Scientist: The binder covers a patch of strands and adjoining loops on a Cu-Zn superoxide dismutase from Betaproteobacteria.

The target is MQKFIMVGALACSGMLAGCMGGMGPSGAERAEARLAPTQDNRVVGVVSFTQTGGKVRVIAEVSGLTAGTHGFHIHEKGDCSAPDGTSAGGHFNPGGKAHGNPEHADHHAGDMPQLIANAAGVATLTAYLDGLTISEGATAIVGRSVIVHAAPDDFKTQPTGNSGARQACGVIVRK

The starting minibinder, 65 residues long, is QTVKELLKEFRKVYQKADDDEEELKAYYKKLKKYEKKIKDPEDKAFIKALKRIFELMVKDYLEDQ

Computed backbone of the complex, before any changes:
Amino acid sequence: MQKFIMVGALACSGMLAGCMGGMGPSGAERAEARLAPTQDNRVVGVVSFTQTGGKVRVIAEVSGLTAGTHGFHIHEKGDCSAPDGTSAGGHFNPGGKAHGNPEHADHHAGDMPQLIANAAGVATLTAYLDGLTISEGATAIVGRSVIVHAAPDDFKTQPTGNSGARQACGVIVRK
Amino acid sequence: QTVKELLKEFRKVYQKADDDEEELKAYYKKLKKYEKKIKDPEDKAFIKALKRIFELMVKDYLEDQ
Repeated sequence: MQKFIMVGALACSGMLAGCMGGMGPSGAERAEARLAPTQDNRVVGVVSFTQTGGKVRVIAEVSGLTAGTHGFHIHEKGDCSAPDGTSAGGHFNPGGKAHGNPEHADHHAGDMPQLIANAAGVATLTAYLDGLTISEGATAIVGRSVIVHAAPDDFKTQPTGNSGARQACGVIVRK
Repeated sequence: QTVKELLKEFRKVYQKADDDEEELKAYYKKLKKYEKKIKDPEDKAFIKALKRIFELMVKDYLEDQ
């Protein structure tokens, strides 16, 4: 019952211009992962996913990172209950591919561009991901998790890109 | 100790399936209060990070009224 009321029409802020022939995001599927720190970490953030044509747009804001690059992946299991984040399992990989650069053909569906944190420990990212869907089918990300890692992703080392410890985890839920 | 308690409460409030607007607002006010009290630089930086994330959430609720 409550799931019908909160947003009415799924129009974001796009109503301000009057719909451009109804092409606003009101019908677009969206999902979100709210990142909480793993044990002994203080990394927090929010990751938003929006179906945009044939791609999924990801927008991330993460704080509490050391300056530099951090591995950033969708993981198979939506389970952040283990203190070290291991309950989330491996990278989301429904296609059975090797870990790689998301701009190349051979990579896990869950491989994403790295986060780059500034001197204040803040990283922001906007990227467009192929091979994913929000809610249905083998490539659906709802019910999976997002993990931010301690170290850079080298985009080559199997299966993880040598990204190090899991510093934050959040379950992907439909919005 | 205080940071531990804030983090435990953060998980309960931030990662619920359904948001409780009054709970979110109350936690945000608590973060603002503790930011003023906390002296340790690393603890204060963490409180600021939590506050930044919650500002986005609380702002969305106020704007979506």

What is that surface like?

Colleague: It has small and nonpolar residues, including A36, P37, V44 and G45, flanked by R34 and R42. The binder meets it mainly with helices 1 and 3. Every structure and binding effect here is a computed prediction, not a measurement.

Scientist: Do Y to M at position 14 and A to S at position 49 reduce the binder's affinity?

Colleague: No, predicted affinity rises, making this mutant the current lead. In helix 1, M14 still lies against the target's R34 but gives up the tyrosine's hydrogen bonds to R34 and G45. Position 49, in helix 3, remains marginal. The binder shifts, bringing its L7, R11 and F46 against the target's R42, A36 and G64 respectively. That reseating may help, though neither edit is isolated.

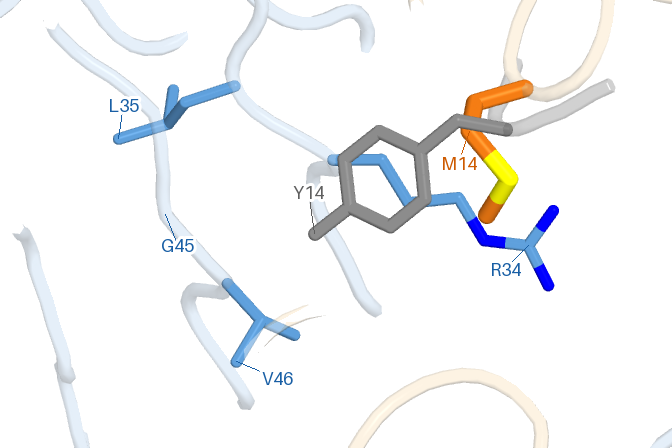
Y to M at position 14 near R34 and G45, with the old side chain gray, the new one orange and target residues blue. Only one of the repeated predictions is pictured each time, with dashes for its possible hydrogen bonds; the discussion ignores those that don't recur across predictions.

Scientist: Characterise the effect of L to W at position 7 with M to W at position 14.

Colleague: Very unfavourable: modelled binding suffers badly. In helix 1, W7 keeps the target's P37 but loses R42, while W14 adds hydrogen bonds to R34 and L35. The binder moves, and its F46 leaves the target's V44 and G64. The bulky rings probably disturb the fit.

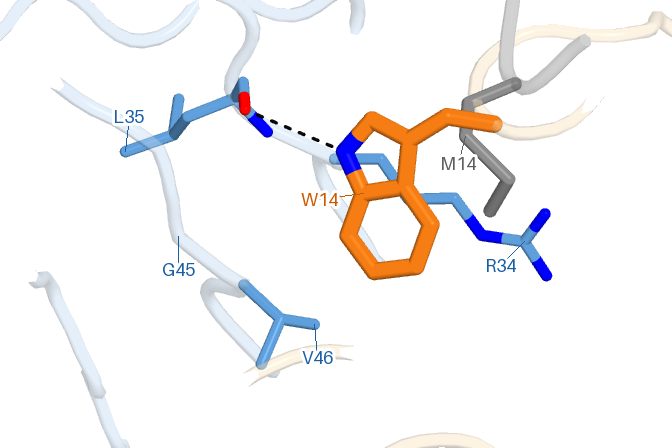
M to W at position 14, near the target's R34 and L35.

Scientist: How does Y in place of L at position 7 rank against the current lead?

Colleague: Far below it, with no reliable binding arrangement predicted. Leucine rests against the target's P37 and R42, and a rigid, polar-tipped ring may suit that spot less well.

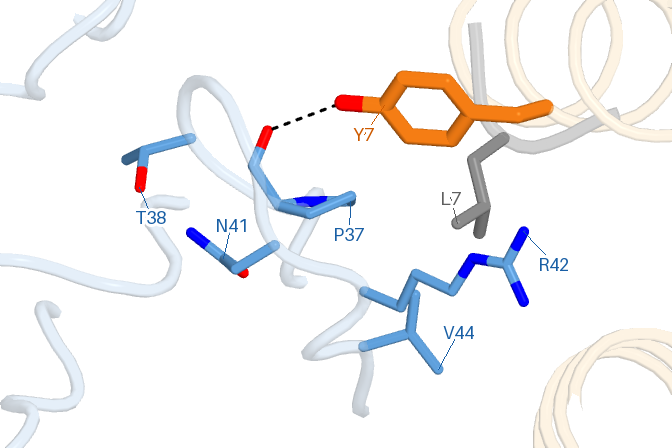
L to Y at position 7, near the target's P37 and R42.

Scientist: Does M to L at position 57 improve recognition?

Colleague: Yes, predicted recognition improves, and this becomes the current lead. In helix 3, leucine keeps methionine's contacts with the target's R34 and V46 and adds E32. The binder's I53 gains V44, although its L56 loses E61. A shorter side chain may let the helix settle better.

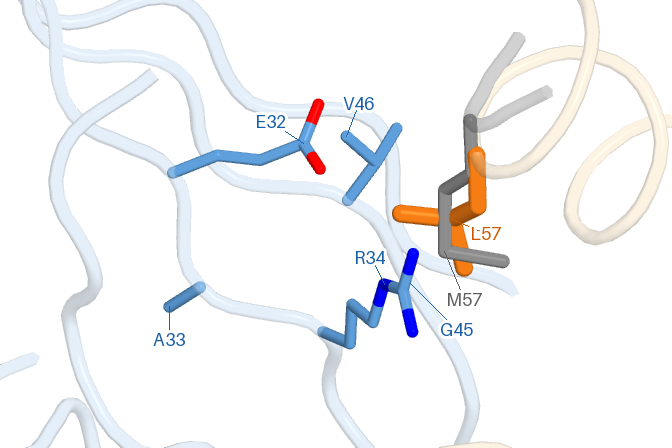
M to L at position 57, near the target's E32, R34 and V46.

Scientist: Would E to K at position 42 with R to Q at position 52 bind less well?

Colleague: Yes, less well by prediction. Binder position 42 only grazes the target's R42 either way, though lysine brings a like charge. Further along helix 3, R52 forms a salt bridge with the target's E61, which neutral glutamine cannot replace. Either change could contribute.

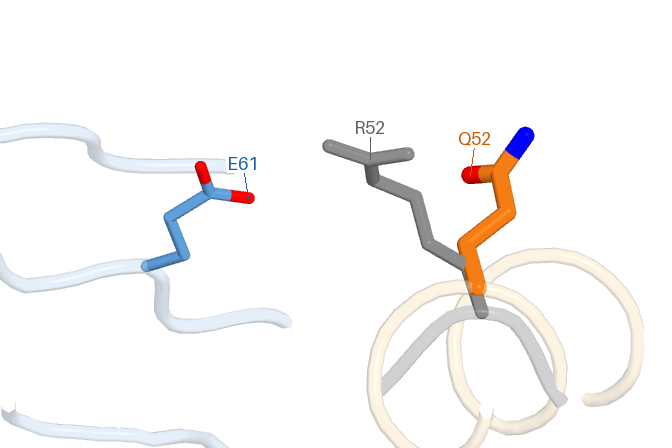
R to Q at position 52, near the target's E61.

Scientist: Label L to Y at position 7 with F to V at position 10 as gain, loss or neutral.

Colleague: A predicted loss. Y7 touches the target's P37 and Q39 instead of P37 and R42. Small V10 hardly reaches the surface where phenylalanine covers A36 and V44, suggesting poorer nonpolar coverage.

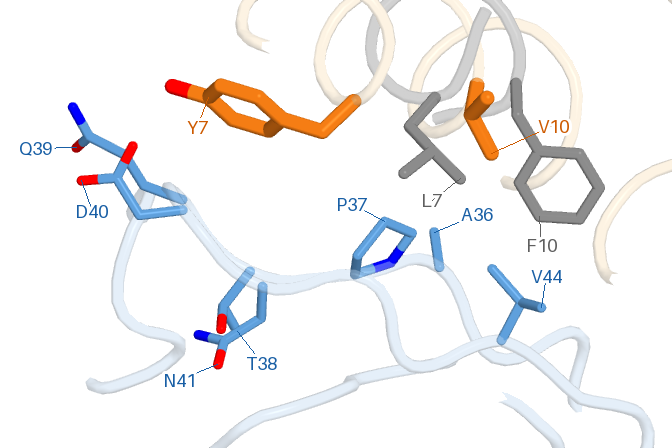
L to Y at position 7 and F to V at position 10, near the target's A36, P37, Q39 and V44.

Scientist: Do L to V at position 50 and R to N at position 52 reduce affinity?

Colleague: Yes, computed affinity falls sharply. In helix 3, V50 still touches the target's V44, but N52 loses the E61 salt bridge. Both replacements also favor helices less, so the cause remains uncertain.

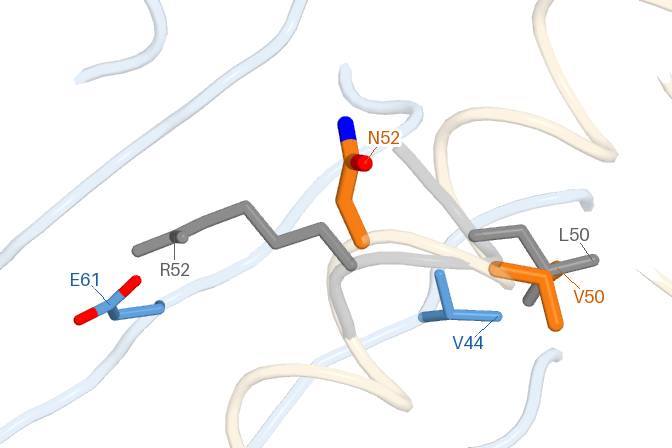
L to V at position 50 and R to N at position 52, near the target's V44 and E61.

Scientist: What is the effect of Q to V at position 15 with L to E at position 50?

Colleague: Strongly unfavourable, with no dependable complex predicted. The binder's loop residue Q15 touches the target's A36 and hydrogen-bonds to the C169 backbone, which valine's side chain cannot do. Glutamate puts a charge where leucine meets nonpolar V44. Both are plausible costs.

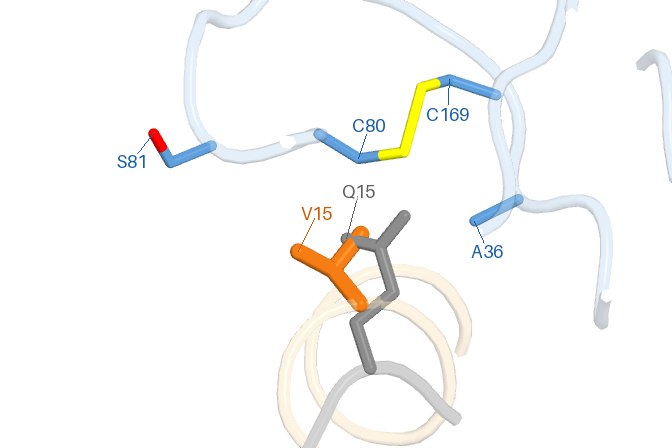
Q to V at position 15, near the target's A36 and C169.

Scientist: Where does V to I at position 3 with L to A at position 57 rank?

Colleague: Above the current lead in predicted binding, so it takes over. In helix 1, I3 rests on the target's R42, which valine only brushes. A57 keeps R34 but gives up E32 and V46, while the binder's L56 regains E61 and its Q15 hydrogen-bonds to the R34 backbone. Longer reach at 3 or less bulk at 57 could be responsible.

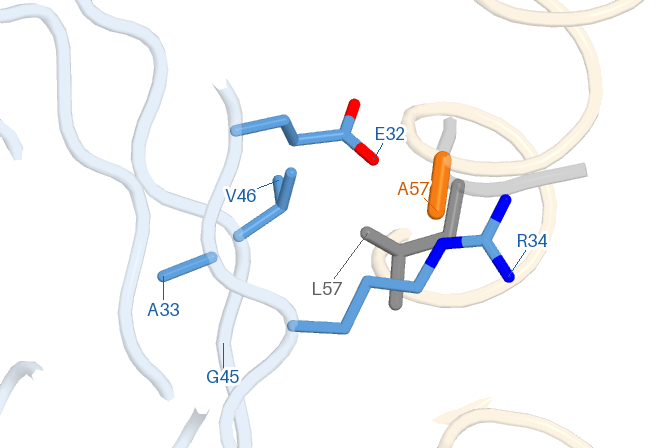
L to A at position 57, near the target's E32, R34 and V46.

Scientist: Do A to E at position 45 and L to F at position 50 improve recognition?

Colleague: No, modelled recognition worsens. Binder position 45 has no lasting target contact either way, and F50 touches the target's V44 as leucine does. The contacts don't explain the drop.

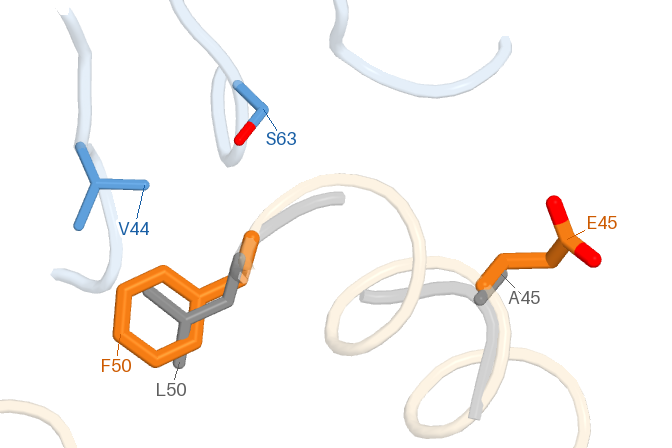
L to F at position 50 and A to E at position 45, with the target's V44 and S63.

Scientist: Would R to M at position 11 with F to D at position 46 bind less well?

Colleague: Yes, much less well in the prediction. In helix 1, M11 keeps the contact with the target's A36. In helix 3, D46 trades phenylalanine's packing against R42 and G64 for a salt bridge to R42. An exposed charge pair may be poor compensation for a ring, though losing arginine could matter too.

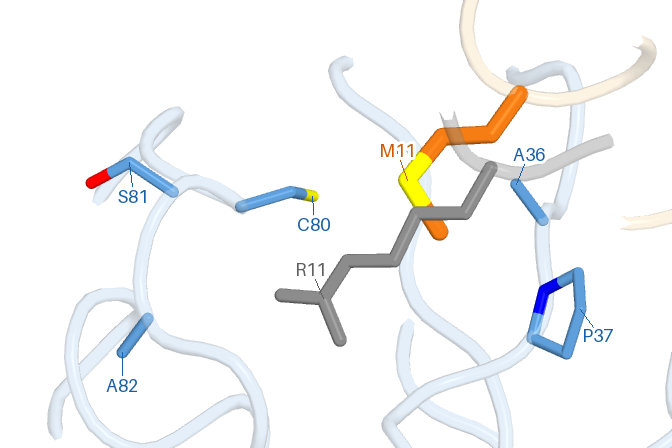
R to M at position 11, near the target's A36 and C80.

Scientist: Is D to H at position 60 a gain, a loss or neutral?

Colleague: Neutral, by prediction, so the current lead stays. Neither side chain at this helix 3 position engages the target.

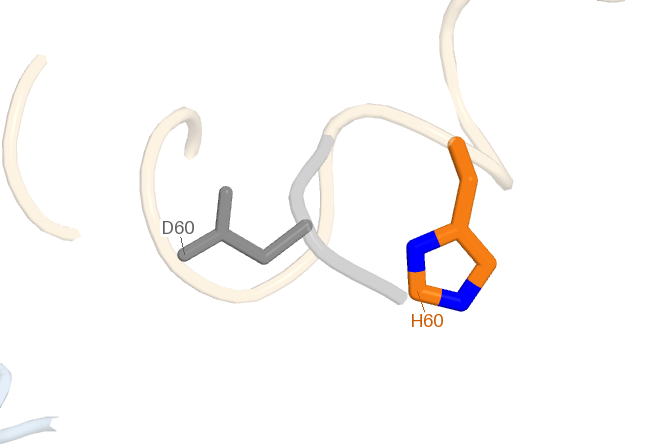
D to H at position 60, with the old binder laid onto the new pose and no target residue close enough to draw.

Scientist: Do D to P at position 18 and K to E at position 37 reduce affinity?

Colleague: No, predicted affinity stays about the same. These binder positions, in a loop and helix 2, make no consistent target contact before or after.

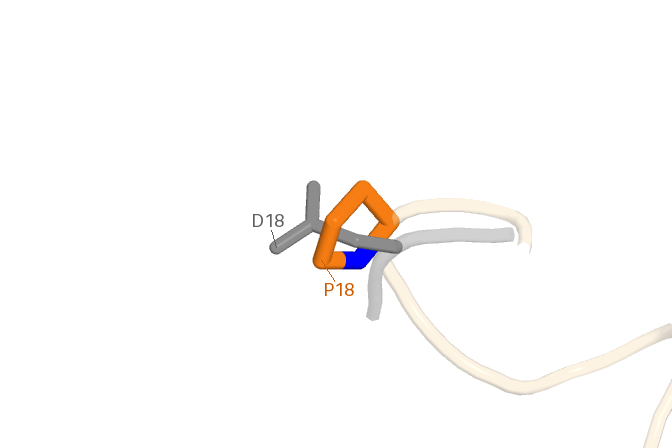
D to P at position 18, with no target residue close enough to draw.

Scientist: Characterise D to P at position 18 with Y to F at position 27.

Colleague: Neutral: computed binding is essentially unaltered. Position 27, in helix 2, is also off the interface. The binder's F10 loses the target's A36 without evident cost.

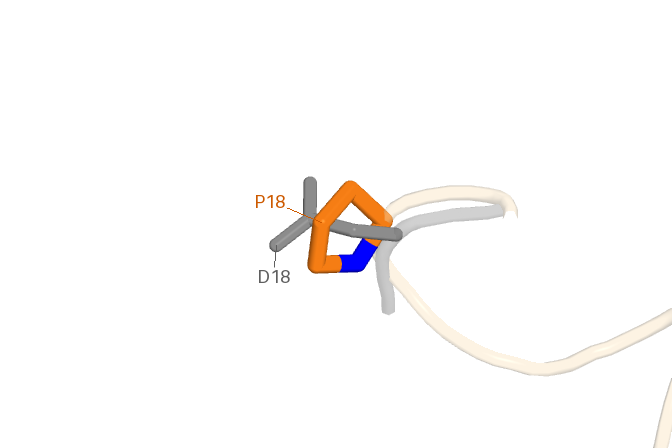
D to P at position 18, with no target residue nearby.

Scientist: How does F to Y at position 46 with S to T at position 49 rank?

Colleague: Level in predicted binding, and it isn't kept. Y46 preserves the ring's contacts with the target's R42 and G64 and adds a hydrogen bond to the R42 backbone. T49 bonds to S63, which serine only skims. These bonds may merely replace bonds to water.

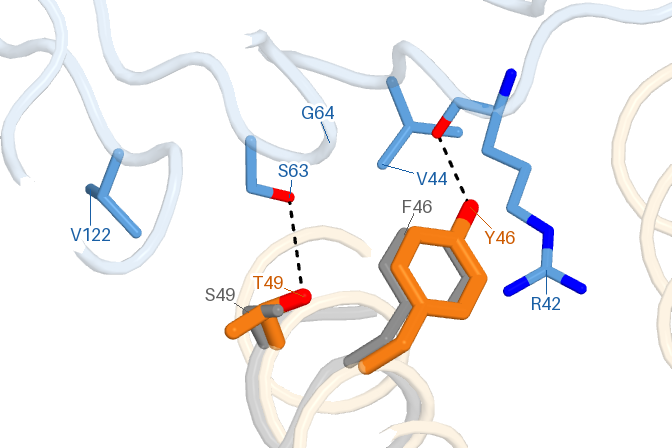
F to Y at position 46 and S to T at position 49, near the target's R42, S63 and G64.

Scientist: Does L to F at position 50 alone improve recognition?

Colleague: No, predicted recognition worsens, so this edit is costly even without E45. Contact with the target's V44 persists, and the binder's A57 gains V46. Perhaps the ring fits less comfortably than leucine, but the contacts don't show why.

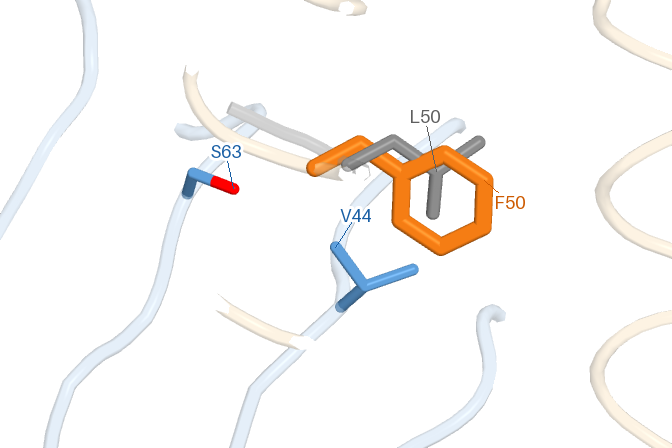
L to F at position 50, near the target's V44 and S63.

Scientist: Which design is best overall?

Colleague: The current lead, predicted to bind far better than the start, with a confidently modelled interface. It carries V to I at 3, Y to M at 14, A to S at 49 and M to A at 57.

Its sequence is QTIKELLKEFRKVMQKADDDEEELKAYYKKLKKYEKKIKDPEDKAFIKSLKRIFELAVKDYLEDQ

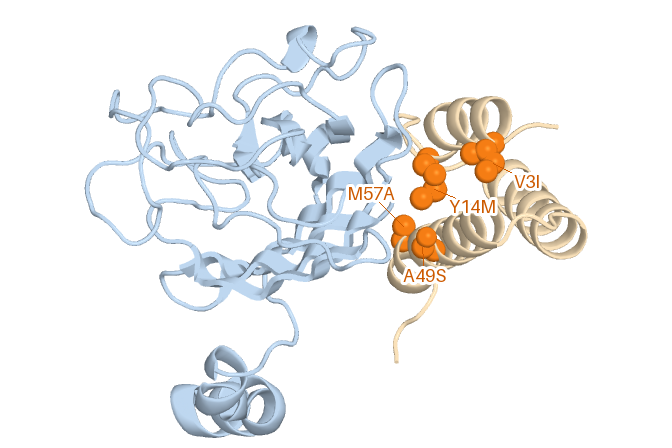
The whole final complex, with the target pale blue, the binder pale orange and side chains that differ from the start as orange spheres.

Scientist: What does this target want from a binder?

Colleague: The predictions favor a close nonpolar fit: binder I3 and L7 at the target's R42, L7 also at P37, F10 over A36 and V44, and L50 and I53 on V44. They favor an aromatic ring at 46 against R42 and G64, and flexible M14 and small A57 beside R34. Around these, the best design keeps Q15's bonds to the target backbone and salt bridges from binder D19, D43 and R52 to target R34, R42 and E61 respectively.

The clearest things to avoid are tyrosine at 7 and phenylalanine at 50. Paired edits also caution against tryptophan at 7 and 14, acids at 46 or 50, shrinking F10, and giving up Q15 or R52. Extra hydrogen bonds alone don't ensure better predicted binding.